Client: The site on this target has a tyrosine on one of its strands, an aromatic ring with charged neighbours. The target is the large ribosomal subunit protein bL25 from Pseudomonadota, and the binder is a 66-residue minibinder. What already meets that tyrosine?
Target, bL25: MVKITFNAEKREKAGKGAARACRREGRVPAVIYGGKQESVMISLHPVELEKALDTVGFYDADIEVVLDGKKHNVKCQDVQFHPVSDKPIHVDFLRK
Starting binder: QSIFDLIDEGFDDEILDVPDELFVALADDRASLEEKAAAREETRRRQREIVARLNPFRRLRRRLEQ

Folding the sequences together gives this model.
């Protein structure tokens, strides 16, 4: 069973400006949603994300997002990549 | 300053608008999971269309590389 852990930071506000600011800080914007709980906007570290994407079975993996000491058990629903650079530019996670 | 750098920056802005709109939609708790999945699929379609529409600058290079 593949298990992946991300260390994330909570983002205060959603929106296009917040996503752009996240990327200007060198992070990748992401959202955790589902599980009949409120959505959480977060940022991921690109090196951690790229290493995880190279993991066999990443899209089927049990993912743990650590956010302010709290753990979220999620699945990766989608990763959007820049069509020229192939770097990840957005991730969404569904709560298990 | 390269003209190619300026073109790439404008290209990046158009590309990034698509996932940033998805980001807003996924954060909306009024939307069902099915509606969020549909938004994600629409985002992929729009991204492909944006790249194809902007690709006139790249069509010449592809022909020369054939």
């Amino acid at each position: 069973m593949v298990k992946i852990t991300f260390n994330a930071e909570k983002r205060e506000k959603a929106g296009k400006g917040a996503a752009r600011a996240c990327r200007r800080e060198g992070r990748v914007p992401a959202v955790i949603y589902g599980g009949k709980q409120e959505s959480v906007m977060i940022s991921l570290h690109p090196v951690e994300l790229e290493k995880a994407l190279d993991t066999v079975g990443f899209y089927d993996a049990d993912i743990e997002v650590v956010l302010d000491g709290k753990k979220h058990n999620v699945k990766c629903q989608d990763v959007q990549f820049h069509p020229v650079s192939d770097k990840p530019i957005h991730v969404d996670f569904l709560r298990k | 300053q390269s003209i190619f750098d300026l073109i790439d920056e404008g290209f990046d802005d158009e590309i990034l608008d698509v996932p940033d709109e998805l980001f807003v939609a996924l954060a909306d708790d009024r939307a069902s999971l099915e509606e969020k999945a549909a938004a994600r699929e629409e985002t992929r379609r729009r991204q492909r269309e944006i790249v194809a529409r902007l690709n006139p600058f790249r069509r010449l290079r592809r022909r020369l590389e054939q």

Consultant: It is the target's Tyr33. The binder's Leu26, on its first helix, and Leu33, Lys36 and Arg40, on its second, all contact it. Elsewhere, binder acids on helix 1 face the target's Lys16, Arg20 and Arg23. Structures and binding outcomes alike are computational estimates drawn from predicted interfaces; none has been measured.

Client: The first candidate carries three replacements on the binder's helix 1: Asp12 to Val, Leu16 to Pro and Val24 to Pro. Asp12 hydrogen-bonds to the target's His82, Leu16 lies against Arg23 and Ile89, and Val24 touches Gly15. True or false: it outperforms the parent sequence?

Consultant: False; it is predicted to underperform, so the parent stays. The model settles on no reliable placement for the new side chains. Proline tends to disrupt helices, and two arrive here, which may be the problem, but the three changes can't be separated.

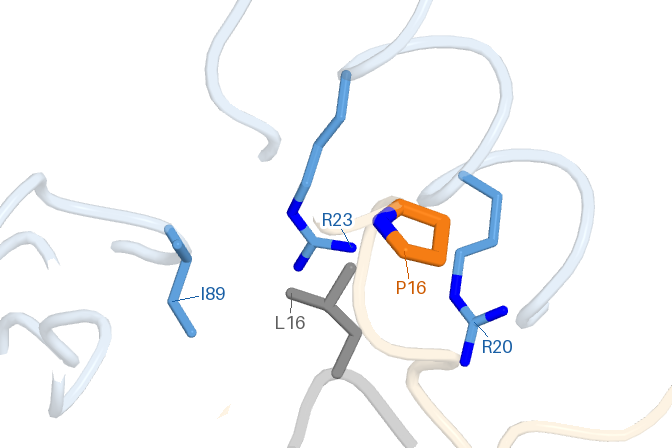
Binder Leu16 (gray) to Pro (orange), laid onto the parent's pose, near the target's Arg20, Arg23 and Ile89 (blue). Each close-up shows one of several predicted models, with close polar atoms joined by dashes; the text follows the consensus of the predictions, so the two can differ.

Client: Next, Phe23 to Asn, also on helix 1. The phenylalanine sits among the target's Ala19, Pro29, Ala30, Val31, Met41 and His90. Better, worse or tie?

Consultant: Tie, by prediction, and the parent is unchanged. Asn23 hydrogen-bonds to the target's Arg11 and His90 and keeps touching His90. Its polar bonds may offset the greasy contact that the ring gives up. Small contacts from Asp12 to His82 and from Val24 to Gly15 also disappear.

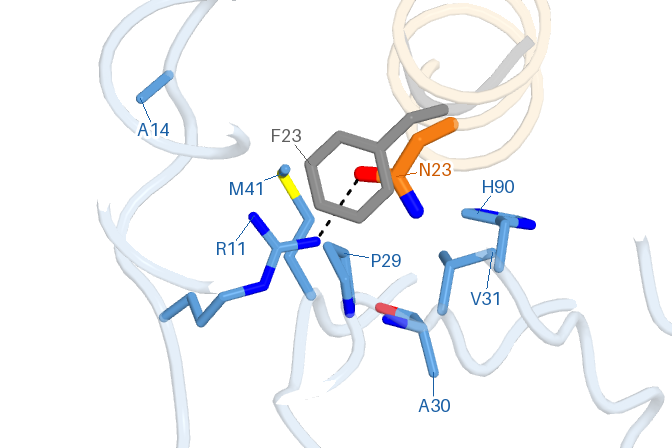
Binder Phe23 to Asn, with the target's Arg11, Ala14, Pro29, Ala30, Val31, Met41 and His90.

Client: Take Leu26 to Phe. This leucine touches the target's Val31, Tyr33 and Asp92, and its backbone hydrogen-bonds to Ser39. Does swapping it in improve the hit?

Consultant: No, the prediction is a setback, and Leu26 stays. The phenylalanine has no dependable modelled position, so its contacts are unknown. A bulkier ring may simply not fit where leucine does.

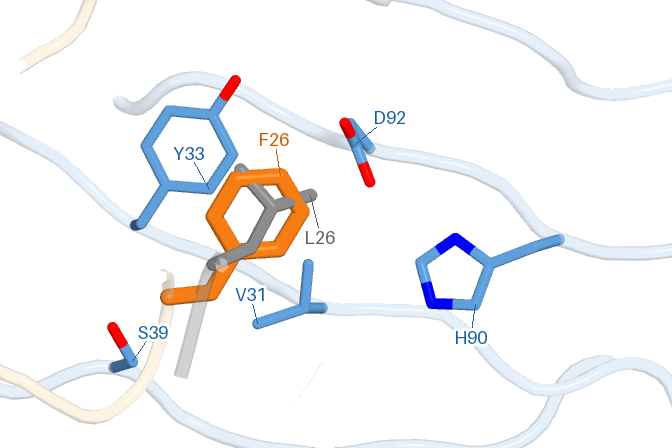
Binder Leu26 to Phe, with the target's Val31, Tyr33, Ser39, His90 and Asp92.

Client: One helical turn away, Ala27 to Met. The alanine only meets the target's Met41. If we introduce methionine, should we expect the binder to improve?

Consultant: No, expect no meaningful change; the parent keeps Ala27. In the model, Met27 reaches Val31, Ser39, Val40 and Met41. Meanwhile Ile15 loses its contact with His82, Val24 with Gly15 and Asp29 with Glu38, so gains and losses may roughly cancel.

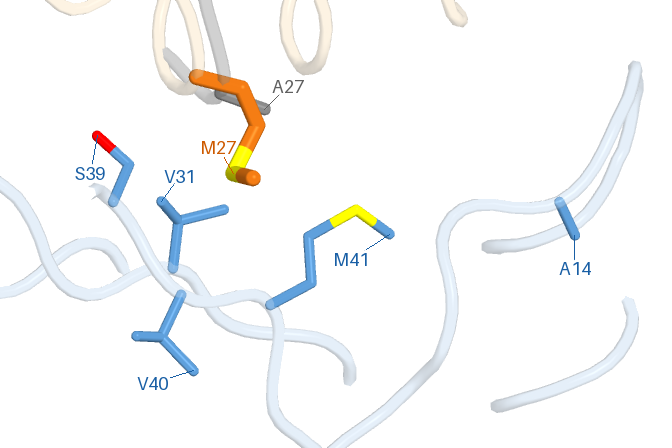
Binder Ala27 to Met, with the target's Ala14, Val31, Ser39, Val40 and Met41.

Client: On helix 2, Arg40 to Ser. The arginine hydrogen-bonds to the target's Tyr33, rests on Asp78 and forms a salt bridge with Asp92. Is this a step backward?

Consultant: Yes, binding is predicted to worsen, so Arg40 remains. Serine's own contacts can't be read from the model. It is short and uncharged, so it can't replace the salt bridge to Asp92, which may account for part of the decline.

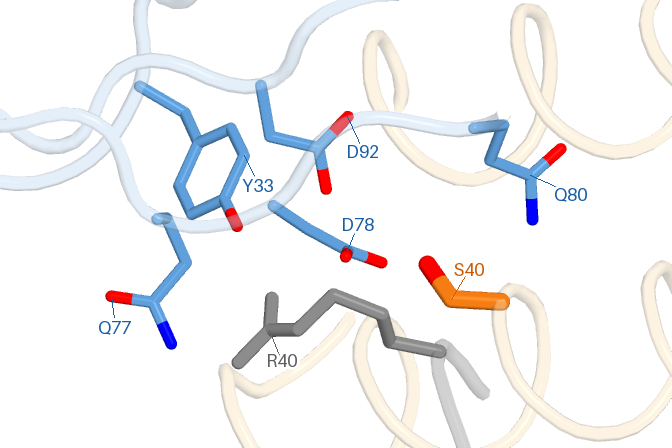
Binder Arg40 to Ser, with the target's Tyr33, Gln77, Asp78, Gln80 and Asp92.

Client: One turn along, Arg44 to Pro. The arginine forms a salt bridge with the target's Asp78. True or false: this candidate outperforms the parent sequence?

Consultant: False; it is expected to underperform, and Arg44 is kept. Where the proline ends up is uncertain. It carries no charge for Asp78 and is a poor helix residue, and this candidate can't tell those two faults apart.

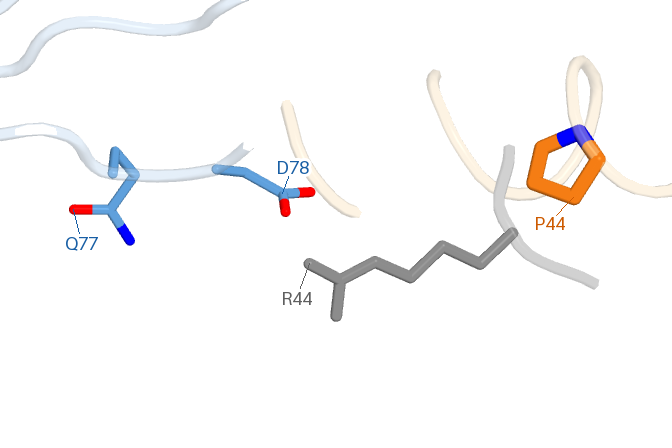
Binder Arg44 to Pro, with the target's Gln77 and Asp78.

Client: Back to position 40, with Arg40 to Tyr. The same links to the target's Tyr33, Asp78 and Asp92 are at stake. What tag does it get?

Consultant: Worse, again by prediction, and Arg40 stays. The model gives no trustworthy contacts for the tyrosine. It is large and can hydrogen-bond, but it lacks arginine's positive charge beside two target aspartates, a likely handicap.

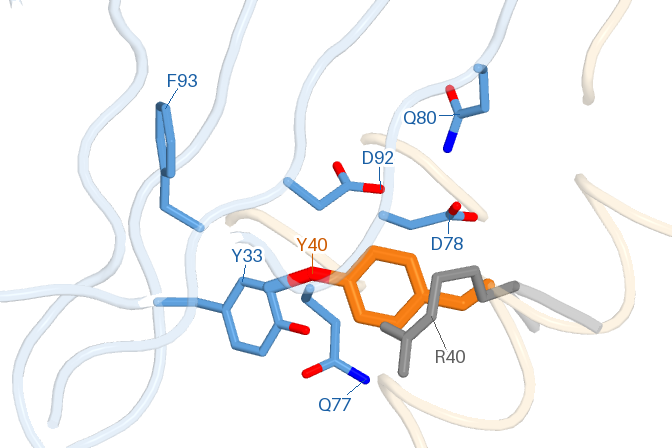
Binder Arg40 to Tyr, with the target's Tyr33, Gln77, Asp78, Gln80, Asp92 and Phe93.

Client: Further down helix 2, Gln47 to Glu. The glutamine's side chain hydrogen-bonds to the backbone of the target's Phe81. Does the swap improve the hit?

Consultant: No, it is a predicted setback, and Gln47 is retained. The glutamate isn't placed with any certainty. The two side chains are nearly the same size, so the added negative charge is the likelier culprit.

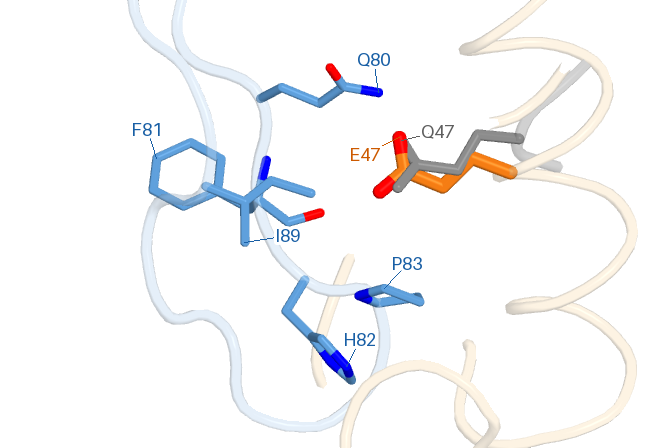
Binder Gln47 to Glu, with the target's Gln80, Phe81, His82, Pro83 and Ile89.

Client: Position 26 again, now Leu26 to Tyr. Leucine's contacts are still the target's Val31, Tyr33 and Asp92, plus the backbone bond to Ser39. Should we expect improvement?

Consultant: No, expect a decline; leucine stays in the parent. The tyrosine's modelled position is unreliable. As with phenylalanine, the size of the ring may be the obstacle, and a hydroxyl group doesn't rescue it in the prediction.

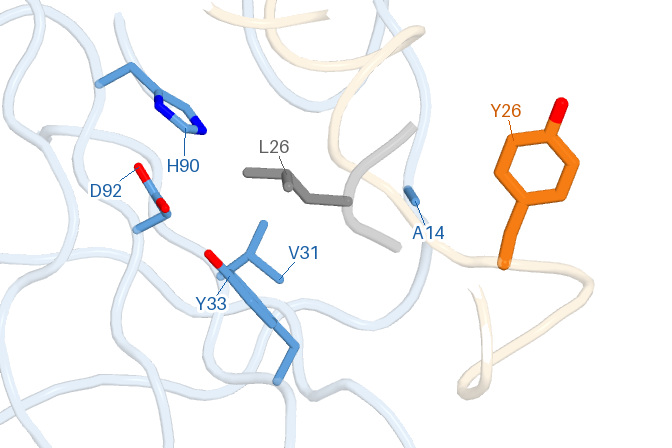
Binder Leu26 to Tyr, laid onto the parent's pose, with the target's Ala14, Val31, Tyr33, His90 and Asp92.

Client: And Arg40 to Thr? It puts the same bonds to the target's Tyr33 and Asp92 at risk. Is it a step backward?

Consultant: No, the prediction is more like standing still, and the parent keeps arginine. Thr40 still touches Asp78, and the binder's Arg44 now leans on Asp78 too, which may compensate. Phe11 loses Val84 and Asp12 loses a contact with His82. Threonine is also uncharged, so missing charge alone can't explain the serine and tyrosine results.

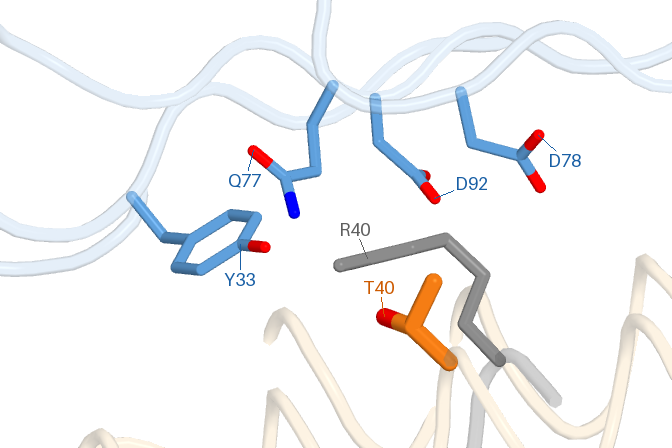
Binder Arg40 to Thr, with the target's Tyr33, Gln77, Asp78 and Asp92.

Client: Lys36 to Val, on helix 2. The lysine lies against the target's Tyr33. True or false: valine outperforms the parent sequence?

Consultant: False; it is predicted to underperform, and Lys36 stays. No firm contact can be assigned to the valine. It is much shorter than lysine, so it may not cover the tyrosine as well.

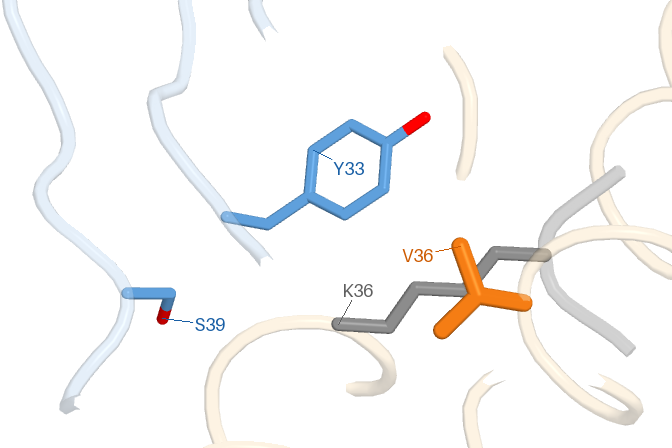
Binder Lys36 to Val, with the target's Tyr33 and Ser39.

Client: On helix 1, Pro19 to Gln. The proline touches the target's Ile89 and His90. Better, worse or tie?

Consultant: Better, and by a large predicted margin. Gln19 joins the parent sequence. It hydrogen-bonds to the target's Gln80 and touches both Gln80 and Ile89. Proline's side chain can't form such a bond, which may explain the gain. It comes despite lost contacts from Phe11 to Val84, Asp12 to His82 and Leu16 to Arg23.

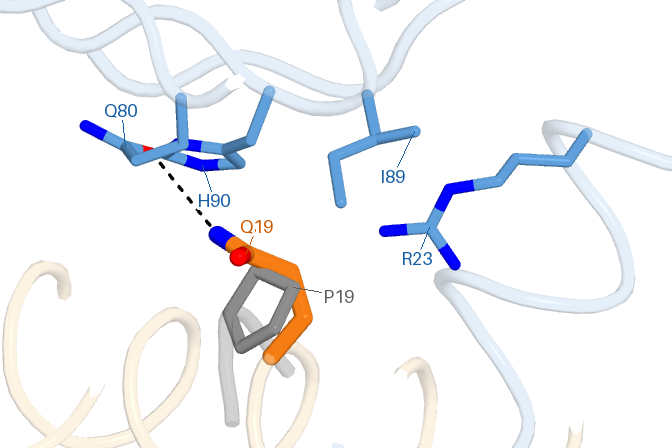
Binder Pro19 to Gln, with the target's Arg23, Gln80, Ile89 and His90.

Client: On that new parent, a triple candidate: Asp13 to Glu, Gln19 to Phe and Lys36 to Pro. Asp13 just grazes the target's Arg20, Gln19 holds Gln80 and Ile89, and Lys36 covers Tyr33. Does the swap improve the hit?

Consultant: No, it is a severe setback by prediction, and none of the three is kept. None of the new side chains has a settled position. A proline inside helix 2 is a plausible cause, but the candidate doesn't isolate it.

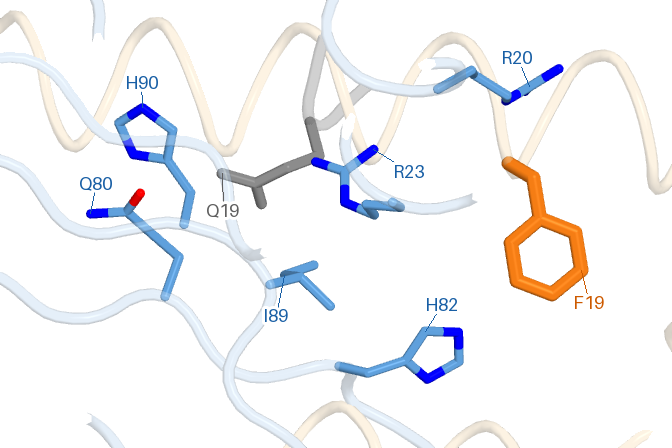
Binder Gln19 to Phe, laid onto the parent's pose, with the target's Arg20, Arg23, Gln80, His82, Ile89 and His90.

Client: Val24 to Leu, on helix 1. The valine touches the target's Gly15. If we introduce leucine, should we expect improvement?

Consultant: No, expect no meaningful change, and Val24 stays. The modelled leucine merely grazes Ala14. One modest greasy side chain replaces another at a thin contact, so a flat result is unsurprising.

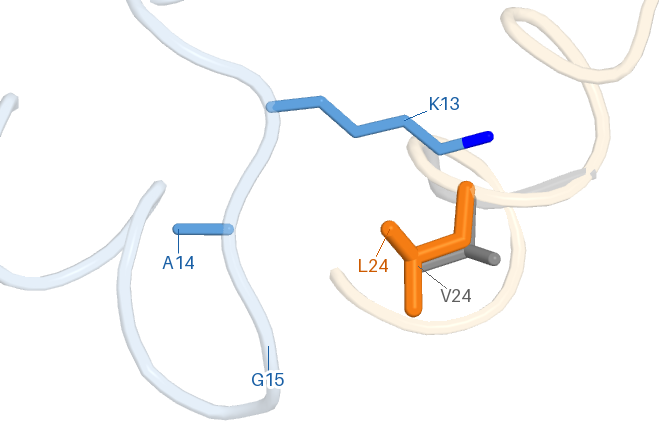
Binder Val24 to Leu, with the target's Lys13, Ala14 and Gly15.

Client: Another triple on helix 1: Asp12 to Glu, Asp13 to Glu and Ala27 to Phe. Asp12 hydrogen-bonds to the target's His82, Asp13 grazes Arg20, and Ala27 meets Met41 while its backbone bonds to Ser39. Is this a step backward?

Consultant: No, it is a predicted step forward, and all three enter the parent sequence. Glu12 keeps the bond to His82, Glu13 forms a salt bridge with Arg20, and Phe27 spreads over Ala14, Ser39, Val40 and Met41 while keeping its backbone bond. Longer acids and a larger greasy surface may both help, but the credit is shared. The binder's Phe23 also gains Ala14 and Gly15, and Arg40 gains a salt bridge with Asp78, while Asp29 loses a contact with Ser39.

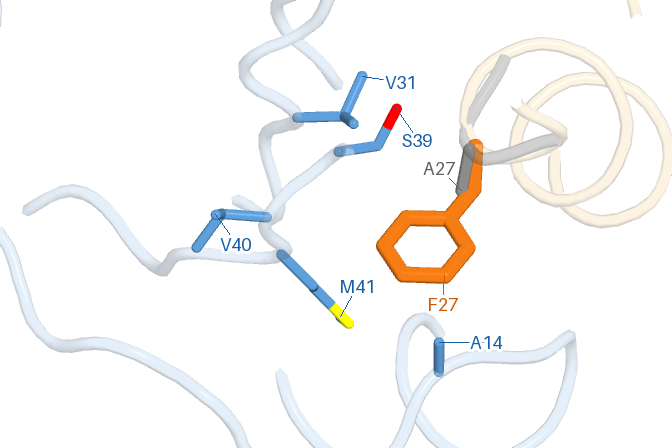
Binder Ala27 to Phe, with the target's Ala14, Val31, Ser39, Val40 and Met41.

Client: Near the far end of helix 2, Leu54 to Ser. The leucine only brushes the target's Val84. True or false: serine outperforms the parent sequence?

Consultant: False; it is expected to underperform, so Leu54 stays. Ser54 finds no lasting contact with the target. Swapping a greasy side chain for a small polar one beside a valine may cost something. Phe27's backbone bond to Ser39 and Gln47's contact with Pro83 also vanish.

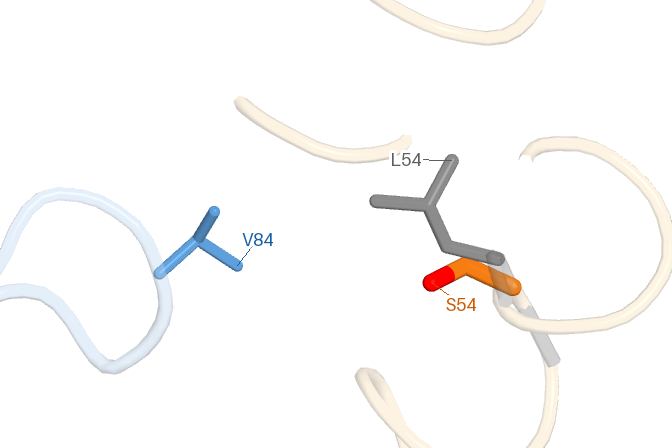
Binder Leu54 to Ser, with the target's Val84.

Client: Now Phe23 to Asn once more, on the updated parent. Phe23 currently touches the target's Ala14, Gly15, Ala19, Met41 and His90. Which tag applies?

Consultant: Better, by prediction, and Asn23 is carried forward. Yet the modelled contacts shrink: Asn23 touches only His90, Asp20 loses its salt bridge with Arg23, Val24 loses Gly15 and Phe27 loses Ala14. The contacts don't explain the gain. The same replacement ties in the starting sequence, so its value seems to depend on the surrounding residues.

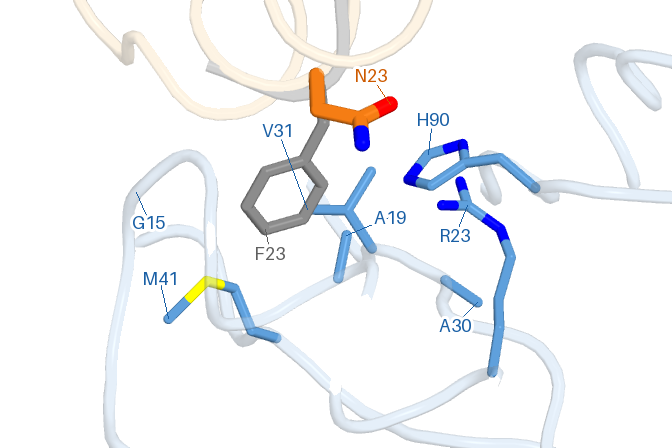
Binder Phe23 to Asn in the updated parent, with the target's Gly15, Ala19, Arg23, Ala30, Val31, Met41 and His90.

Client: Glu12 to Phe, then. The glutamate hydrogen-bonds to the target's His82 and rests against it. Does the swap improve the hit?

Consultant: No, a large setback is predicted, and Glu12 remains. Phe12 still touches His82 but can't hydrogen-bond through its side chain, a likely loss. Leu16 gains His82 and Ile89. Asp20 trades its salt bridge with Arg20 for one with Arg23, and Gln47 loses Pro83.

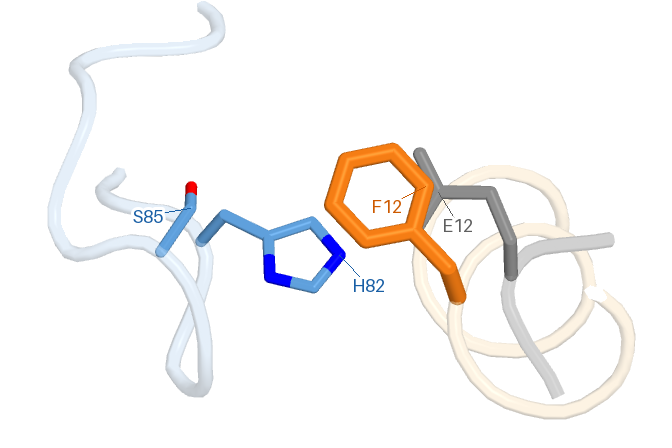
Binder Glu12 to Phe, with the target's His82 and Ser85.

Client: Asp20 to Pro, on helix 1. The aspartate forms a salt bridge with the target's Arg20. Should we expect improvement?

Consultant: No, expect a steep decline; Asp20 is kept. The modelled Pro20 touches Gly15 and Lys16 but has no charge for Arg20, and it may also strain the helix. Leu16 gains Arg23 and Ile89, and Leu26 gains Val31. Against that, Gln19 loses its bond to Gln80, Asn23 loses His90 and Phe27 loses Val40.

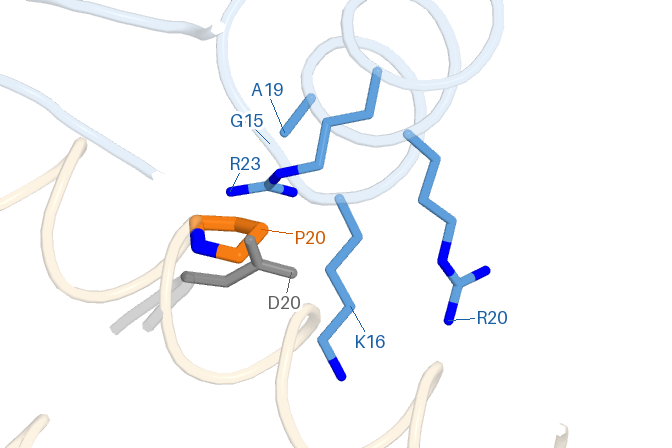
Binder Asp20 to Pro, with the target's Gly15, Lys16, Ala19, Arg20 and Arg23.

Client: Which sequence stands as the best, and how does it differ from the start?

Consultant: It is the parent carrying Glu12, Glu13, Gln19, Asn23 and Phe27, and it is predicted to bind far better than the starting design.
Best design: QSIFDLIDEGFEEEILDVQDELNVALFDDRASLEEKAAAREETRRRQREIVARLNPFRRLRRRLEQ

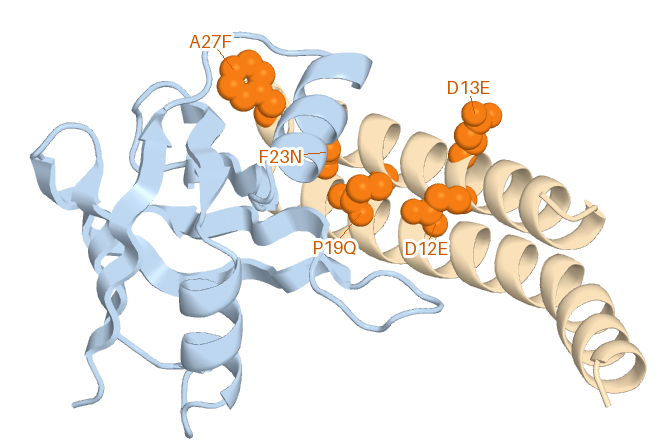
The whole complex, with the target in pale blue, the binder in pale orange and the side chains that differ from the start as orange spheres.

Client: So what does this target want from a binder?

Consultant: On helix 1, the predictions favor an acid at 12 for the target's His82, where phenylalanine fares badly. They favor glutamine at 19, which bonds to Gln80. Asp17 and Asp20 pair with Arg20; proline at 20 is costly, though that doesn't separate lost charge from a strained helix. Position 26 favors leucine over the larger aromatic rings. Position 27 accepts bulk: methionine ties with alanine, and phenylalanine arrives in a winning trio, as does Glu13, so neither has proven its worth alone. Asparagine at 23 helps only in the later background, and 24 tolerates valine or leucine.

On helix 2, the predictions favor lysine at 36 over valine against Tyr33, and a neutral glutamine at 47 over glutamate. Arginine at 40 links Tyr33, Asp78 and Asp92; serine and tyrosine do worse there, though threonine ties. Arg44 pairs with Asp78, but only proline has been tried in its place. Leucine at 54 beats serine despite its slight contact. Leu33 on Tyr33 and Asp29 on Ser39 also belong to the final modelled interface, but they are untested.

Above all, avoid putting new prolines into either helix: every candidate that does so is predicted to lose, though none isolates the helix effect.